Replacements in a minibinder against a UspA domain protein

The target is a UspA domain protein, possibly a single domain of it: MGQHILVPVDGSPQSEAALEYVLDSYADAEVTILHVVDPASPFGYGDDENFDFESYQAEGKRRHERATELLEEYGELASERGVAFDTRLKTGKPAVEILEAADDEDVDLIVMGSRGRSGVGRVLFGSVAETVTRRATVPVTIFKQRDDEKR

The starting minibinder has 67 residues: QSDLELSAEEALEILRLLDSNPDIDRVSFKSKDGGMEADVYYNDSVLEIVIDKNGEKTYYEYDLSDQ

Predicted complex (target, then binder):
């Protein structure tokens, strides 16, 4: 009976490497591929007296569409390798949603990248990985590169 | 207090090693009883760091081919 592994993804090279590692190393696992969408802030839409609801909704819809496309791409990677998988899309703070998903799905292991992407540039090393590592009740593997790529 | 702060600071330090050292490709963490265990994978080897609740560290290094 294989493990249940949670793999948070965000389109970064590190998250892709983490998923590929899992798919190559745990062929009998069940993999939950999770993406967390940060909700759009309402404070940036409209002026002082008027909330621009239409702009807020449009940004949320675009974020959801990009998230769906991302999960489809990662699902194709898992499908090509014949690994049992499910994709999950959550809205919220990434570390919180990752930790909740690990508990809710009763996972055995979290495998994730060392960094994520941001809408405004890149963070060298993510607070998400730090928070998940500190607070998870199951083992966490933080991935930078696959071993095969070093050759 | 100091145990909690020590554990957080040590996890961060190990994550910095991952980020700064090209020979390390991944680190695996697990928590137990106020301490932690970290396995640092580099080249064909693993450095195991076990940190107990008092901050005492034990180190093992072994070849991945032995697993």
């Amino acid at each position: 009976m294989g493990q249940h592994i949670l793999v948070p993804v965000d389109g970064s090279p590190q998250s892709e490497a983490a998923l590929e590692y899992v798919l190559d190393s745990y062929a009998d696992a069940e993999v939950t591929i999770l993406h967390v969408v940060d909700p759009a802030s309402p404070f940036g839409y409209g002026d002082d007296e008027n909330f621009d609801f239409e702009s807020y909704q449009a940004e949320g819809k675009r974020r959801h569409e990009r998230a769906t496309e991302l999960l489809e791409e990662y699902g194709e990677l898992a499908s090509e390798r014949g690994v049992a998988f499910d994709t999950r899309l959550k809205t919220g703070k990434p570390a919180v949603e990752i930790l909740e998903a690990a508990d809710d799905e009763d996972v055995d292991l979290i495998v994730m990248g060392s960094r994520g992407r941001s809408g405004v540039g890149r963070v060298l090393f993510g607070s998400v990985a730090e928070t998940v590592t500190r607070r998870a009740t199951v083992p966490v593997t933080i991935f930078k590169q696959r071993d095969d790529e070093k050759r | 207090q100091s145990d909690l702060e020590l554990s957080a600071e040590e996890a961060l330090e190990i994550l910095r090693l991952l980020d700064s050292n090209p020979d390390i490709d991944r680190v695996s963490f697990k928590s137990k009883d106020g301490g932690m265990e970290a396995d640092v994978y580099y080249n064909d080897s693993v450095l195991e760091i076990v940190i107990d609740k008092n901050g005492e560290k034990t180190y093992y290094e072994y070849d991945l081919s032995d697993q």

The site on the target includes a strand from Val140 to Phe143, flanked by Pro139 and a loop from Lys144 to Arg146. It also takes in a helical surface bearing Glu130, Thr133 and Arg134, the loop residues Ser114 and Arg115, and Tyr21.

All structures and outcomes here are computed predictions, and none comes from an experiment. Each variant is made from the best design so far, called the reference, and compared with it. The first reference is the starting binder, which has no reliable placement on the target.

1. What happens when Asp19 to Met in the binder's first helix joins Phe29 to Leu in its first strand? The variant ranks lower. It gives up a charge and an aromatic ring, but neither design is placed reliably, so contacts cannot explain the drop.

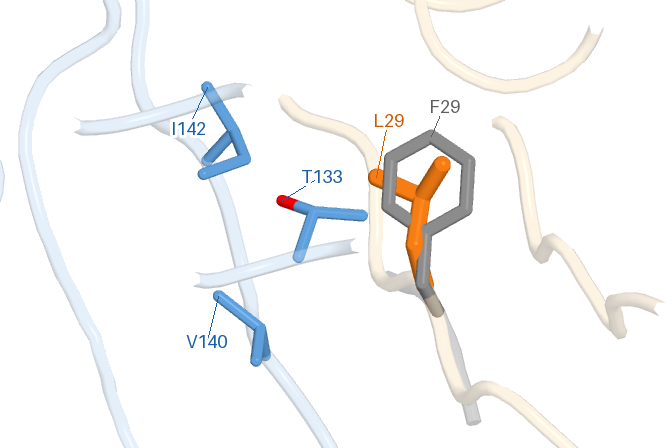
Phe29 to Leu is shown with the old side chain gray, the new one orange and target Thr133, Val140 and Ile142 blue. Throughout, dashed lines are the polar contacts of just the one model drawn; a bond that most other predictions lack is treated as absent in the text.

2. How do Arg26 to Lys and Lys30 to Leu, both in the binder's first strand, fare? They rank about the same as the reference and are not kept. Position 26 stays positive while position 30 turns hydrophobic, and the binder's placement remains uncertain.

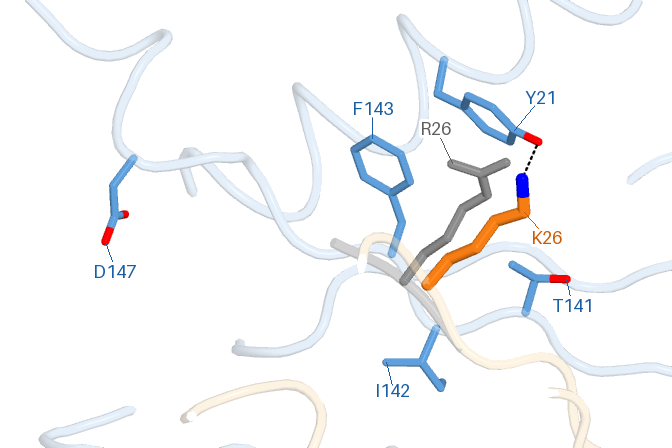
Arg26 to Lys appears with target Tyr21, Thr141, Phe143 and Asp147.

3. What does Arg26 to Glu do on its own? It ranks lower, so Arg26 stays. This strand position may tolerate another positive side chain better than a negative one, although there is no dependable pose in which to check the idea.

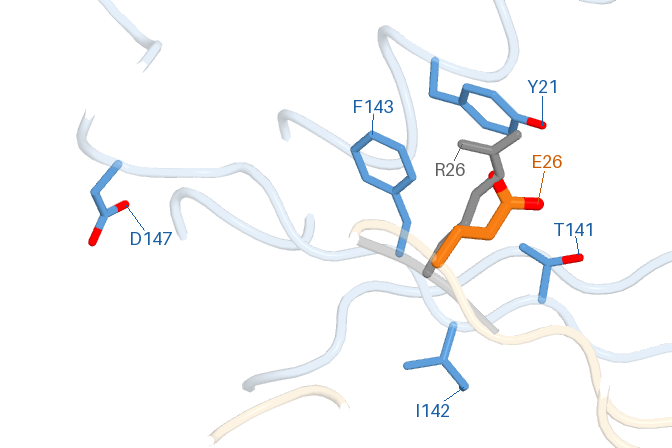
Arg26 to Glu is drawn with target Tyr21, Thr141, Phe143 and Asp147.

4. What comes of Leu18 to Arg and Asp19 to Leu in the binder's helix? The pair ranks lower and is dropped. A hydrophobic position becomes charged and its charged neighbor becomes hydrophobic, but with the complex still undefined, neither change can be tied to a contact.

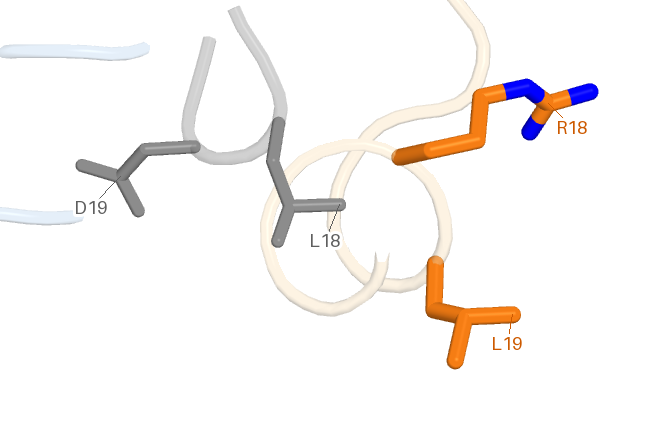
Leu18 to Arg and Asp19 to Leu are shown with the old binder laid onto the new pose and no target residue near enough to draw.

5. Where does Ala11 to Ile, in the same helix, leave the design? It ranks higher and becomes the reference. The binder now has a credible pose, with Ile11 resting against target Glu130, Thr133 and Arg134. These polar residues also offer nonpolar surface, in the threonine methyl group and the stems of the charged side chains. Isoleucine probably reaches that surface better than the small alanine can.

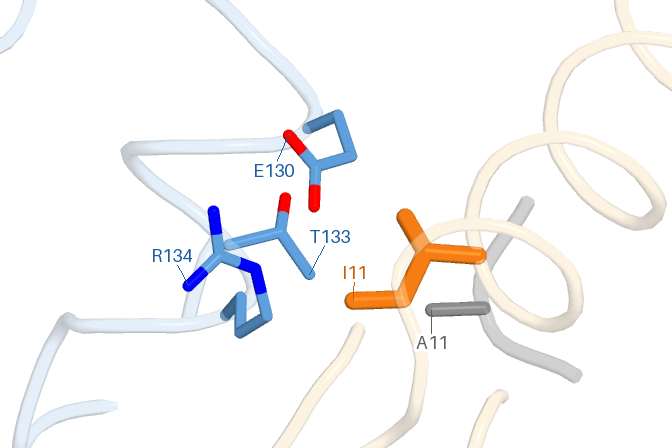
Ala11 to Ile is seen with target Glu130, Thr133 and Arg134.

6. What follows from Ala8 to Tyr and Ile11 to Tyr in the helix? This variant ranks lower, leaving the reference in place. Before the change both residues lie against target Glu130, and Ile11 also meets Thr133 and Arg134. Afterward the binder has no reliable placement. Two large rings may be too bulky for this surface, though their effects cannot be separated.

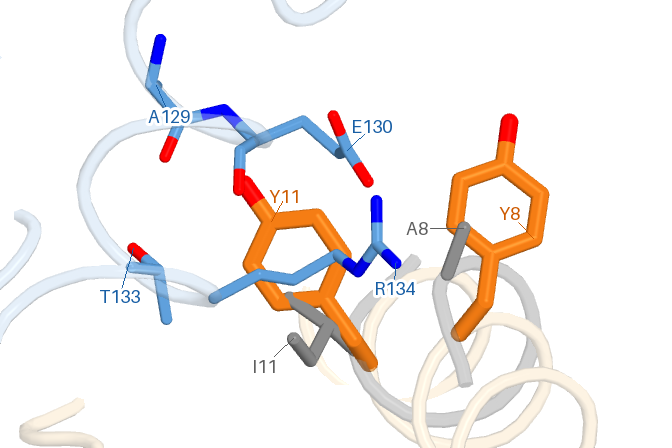
Ile11 to Tyr and Ala8 to Tyr appear with target Ala129, Glu130, Thr133 and Arg134.

7. How do the loop replacements Leu6 to Met and Pro22 to Ser compare with the reference? They rank about level with it and are not carried forward. Leu6 grazes target Arg134, whereas Met6 has no lasting contact, and position 22 only brushes target Lys144 either way. Elsewhere, binder Asp25 gains a salt bridge to target Arg146 while binder Leu15 loses contact with target Phe125, changes that may offset each other.

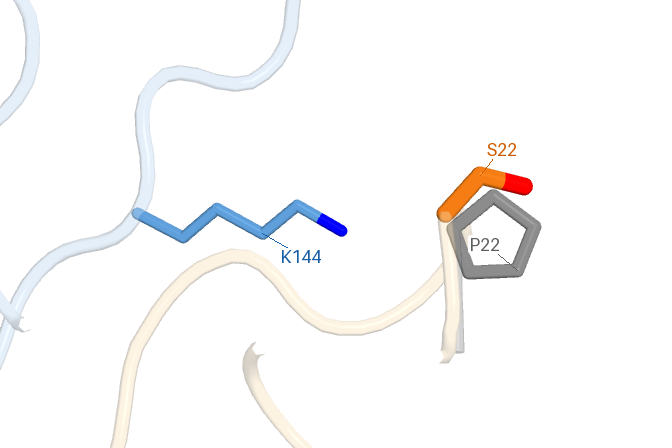
Pro22 to Ser is shown with target Lys144.

8. What is the effect of Asp25 to Ser in the first strand together with Asn43 to Pro in a loop? The variant ranks higher, and both replacements are kept. Position 25 retains its backbone hydrogen bond to the backbone of target Lys144, and binder Ile24 gains a backbone hydrogen bond to that lysine. Position 43 has no persistent target contact in either design. Serine may help the strand settle, or proline may stiffen its loop, but neither can be credited alone.

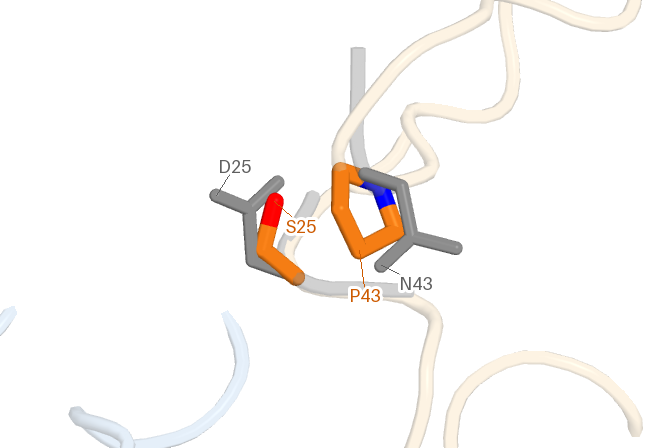
Asp25 to Ser and Asn43 to Pro are shown with no target residue close enough to draw.

9. How does the design respond to Ile11 to His in the helix and Phe29 to Ile in the strand? It ranks lower, and the reference stands. His11 still meets target Thr133 and Arg134 but loses Glu130. Ile29 keeps the contact with target Thr133 and the backbone pairing with Val140, yet no longer reaches Ile142, which binder Val27 now touches. Each replacement loses a packing partner, so either could account for the drop.

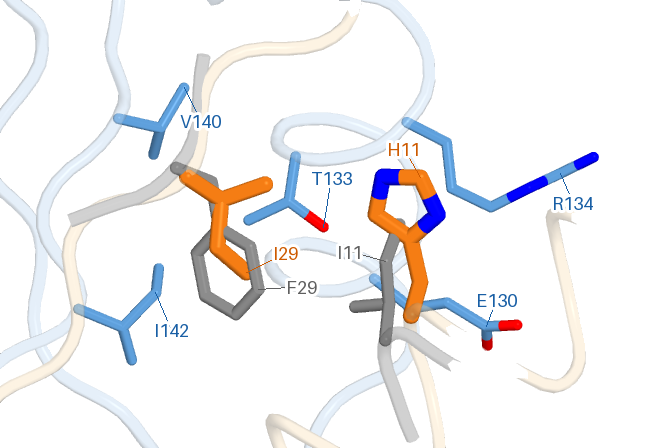
Phe29 to Ile and Ile11 to His appear with target Glu130, Thr133, Arg134, Val140 and Ile142.

10. What does Leu18 to Asp do in the helix? The variant ranks lower, so Leu18 remains. Leucine lies against target Ile142 and Lys144, and its backbone hydrogen-bonds to the lysine. Aspartate forms a salt bridge with Lys144 but loses that hydrogen bond and the Ile142 contact. Binder Asn21 and Ile24 also lose their backbone bonds to Lys144, and binder Asp19 loses its salt bridge to target Arg115. The new charge pair apparently cannot make up for the hydrophobic contact and the network around it.

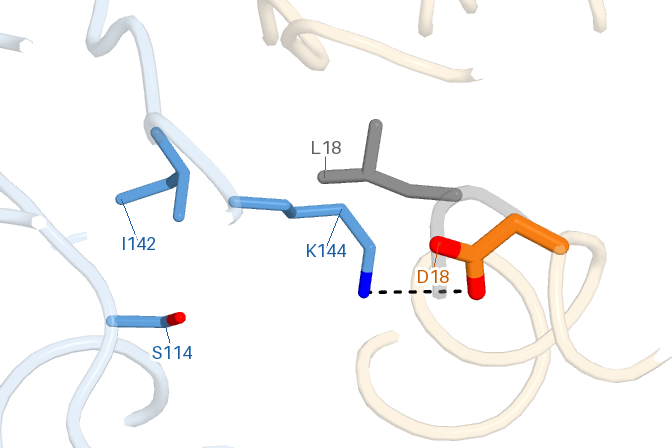
Leu18 to Asp is drawn with target Ser114, Ile142 and Lys144.

11. What results from Leu12 to His in the helix and Val27 to Thr in the strand? Together they rank lower and are set aside. Leu12 rests against target Glu130, which His12 only skims. Thr27 preserves the backbone pairing with target Ile142 but brings a hydroxyl group where valine has a methyl. Looser helix packing, added polarity or both may be responsible.

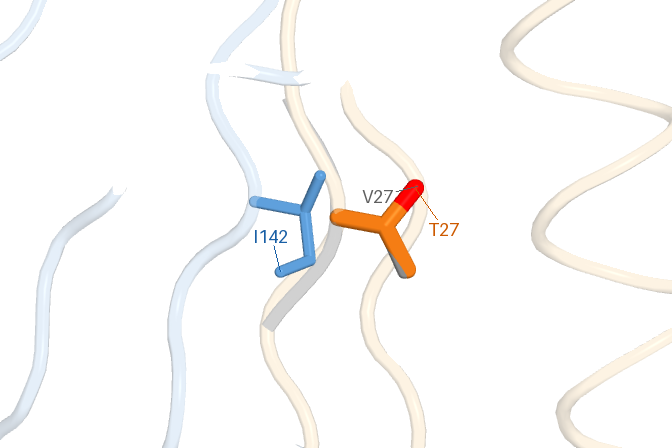
Val27 to Thr is shown with target Ile142.

12. How do the adjacent strand replacements Ser28 to Leu and Phe29 to Ser fare? They rank far lower, and neither is kept. In the reference, Ser28 hydrogen-bonds to target Thr141, while Phe29 lies against Thr133 and Ile142 and pairs with the Val140 backbone. The variant has no dependable pose. Removing the hydroxyl at 28 and the ring at 29 together probably leaves the strand poorly anchored.

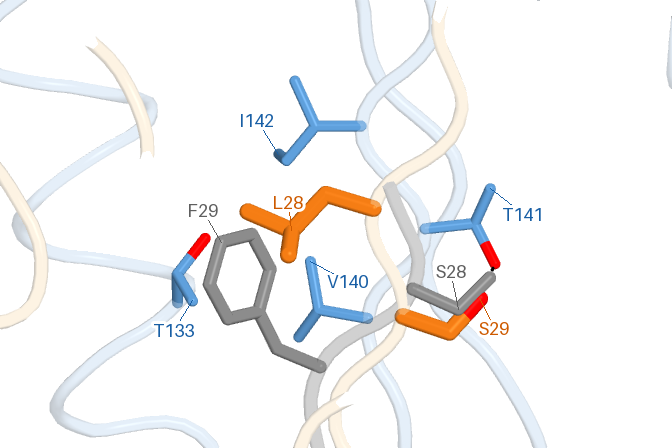
Phe29 to Ser and Ser28 to Leu appear with target Thr133, Val140, Thr141 and Ile142.

13. What comes of Asp19 to Glu in the helix and Asp23 to Arg in the following loop? This variant ranks higher and takes over as the reference. Glu19 keeps the salt bridge to target Arg115 and adds packing against Arg115 and Phe125, plausibly because its extra methylene gives it more reach. Position 23 has no lasting target contact before or after, but its charge reversal could still contribute.

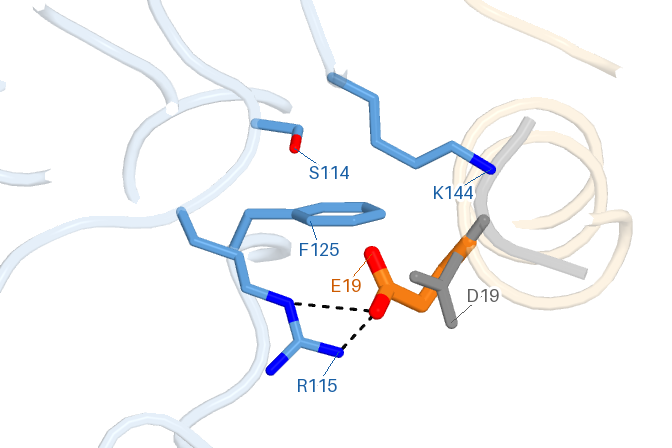
Asp19 to Glu is seen with target Ser114, Arg115, Phe125 and Lys144.

14. Where do Ser25 to Gln and Phe29 to Tyr, both in the strand, put the design? It ranks far lower, and the reference is unchanged. Ser25 pairs with the backbone of target Lys144 and Gln145, and the Phe29 ring meets Thr133 and Ile142, but the variant cannot be placed reliably. Tyrosine adds only a hydroxyl, so the space around the ring may be tight or unsuited to a polar group, although Gln25 could also be the cause.

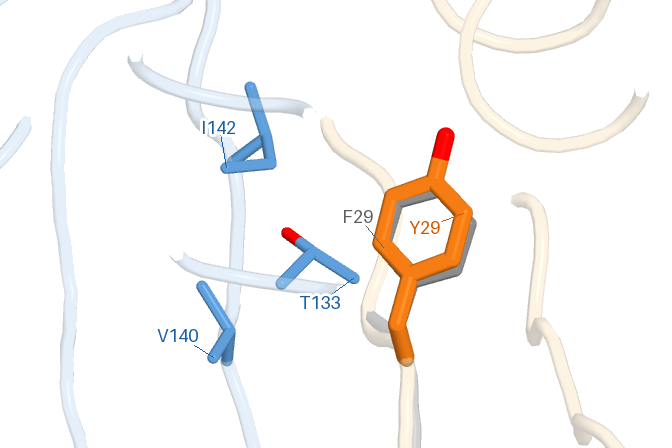
Phe29 to Tyr is drawn with target Thr133, Val140 and Ile142.

15. What does the strand replacement Lys30 to Glu do? The ranking is essentially unchanged, and Lys30 stays. Both residues lie against target Pro139, which suggests that this contact depends little on the charge at the side chain's tip.

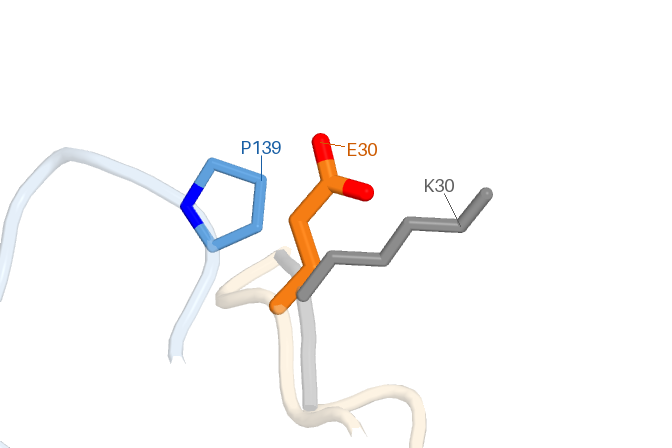
Lys30 to Glu is shown with target Pro139.

16. How does the binder fare with Glu19 to Asp in the helix and Ser25 to Asp in the strand? It ranks lower, so Glu19 and Ser25 remain. Glu19 has a salt bridge to target Arg115 and contact with Phe125, whereas Asp19 here only brushes Arg115 and Lys144. Asp25 gains a salt bridge to target Arg146 and still pairs with the Lys144 backbone, but loses the pairing with Gln145. The losses seem to outweigh the new bridge, though each position's share is unknown.

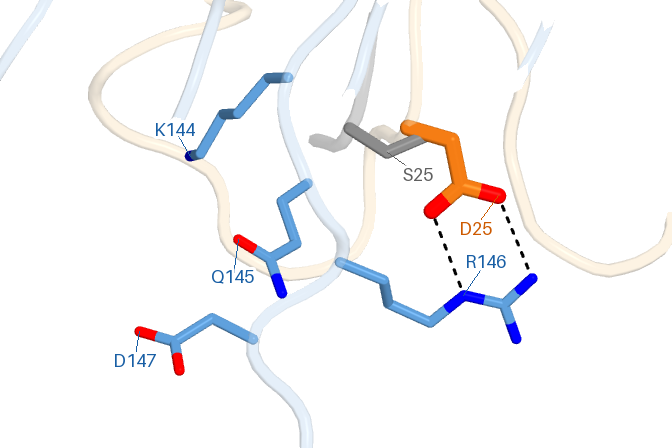
Ser25 to Asp appears with target Lys144, Gln145, Arg146 and Asp147.

17. What follows from Leu4 to Glu in the binder's opening loop and Ser31 to Arg in the strand? The variant ranks higher, and both replacements are adopted. Leu4 rests against target Arg134, which Glu4 only grazes. Ser31 has no lasting contact, but Arg31 hydrogen-bonds to the Arg134 backbone, and binder Arg26 gains a hydrogen bond to target Tyr21. These bonds may explain the gain, though neither replacement is tested alone.

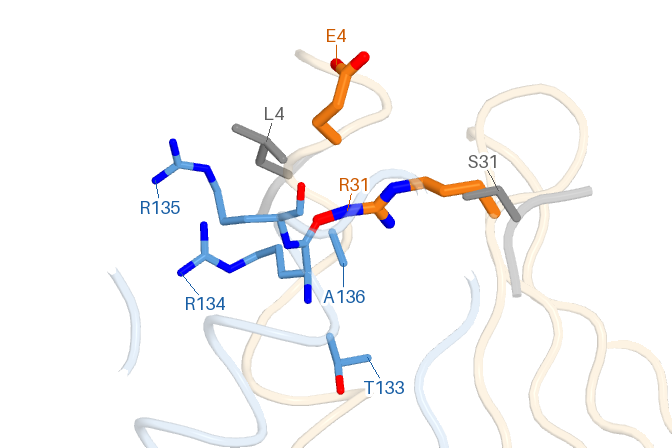
Ser31 to Arg and Leu4 to Glu are shown with target Thr133, Arg134, Arg135 and Ala136.

Variant 17 is the best design overall, ranking far higher than the start, with a confidently predicted interface. It carries Leu4 to Glu, Ala11 to Ile, Asp19 to Glu, Asp23 to Arg, Asp25 to Ser, Ser31 to Arg and Asn43 to Pro.

Its sequence is: QSDEELSAEEILEILRLLESNPRISRVSFKRKDGGMEADVYYPDSVLEIVIDKNGEKTYYEYDLSDQ

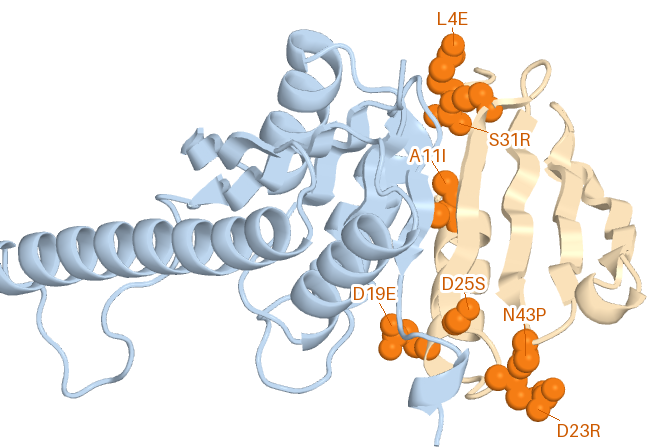
The final complex has the target in pale blue, the binder in pale orange and the side chains that differ from the start as orange spheres.

Against this target, the predictions favor a binder that combines a packed helix with a paired strand. On the helix they favor Ile11 against target Glu130, Thr133 and Arg134, the one gain traced to a single replacement, and a hydrophobic Leu18 against Ile142 and Lys144. Binder Ala8, Leu12 and Leu15 complete that nonpolar face, while the long, acidic Glu19 reaches target Ser114 and Arg115.

Along the strand, binder positions 25, 27 and 29 pair with the target backbone at Val140, Ile142, Lys144 and Gln145. The favored side chains are a small serine at 25, valine at 27, a hydroxyl at 28 for target Thr141 and phenylalanine at 29. Arginines at 26 and 31 supply hydrogen bonds to target Tyr21 and Arg134, and position 30 accepts either charge.

The predictions disfavor acidic residues at binder positions 18 and 26. With less certainty, because the replacements come in pairs, they also disfavor tyrosines at 8 and 11, histidine at 11 or 12, and every tested substitute for Phe29. A new salt bridge appears to be a poor trade when it costs packing and backbone hydrogen bonds.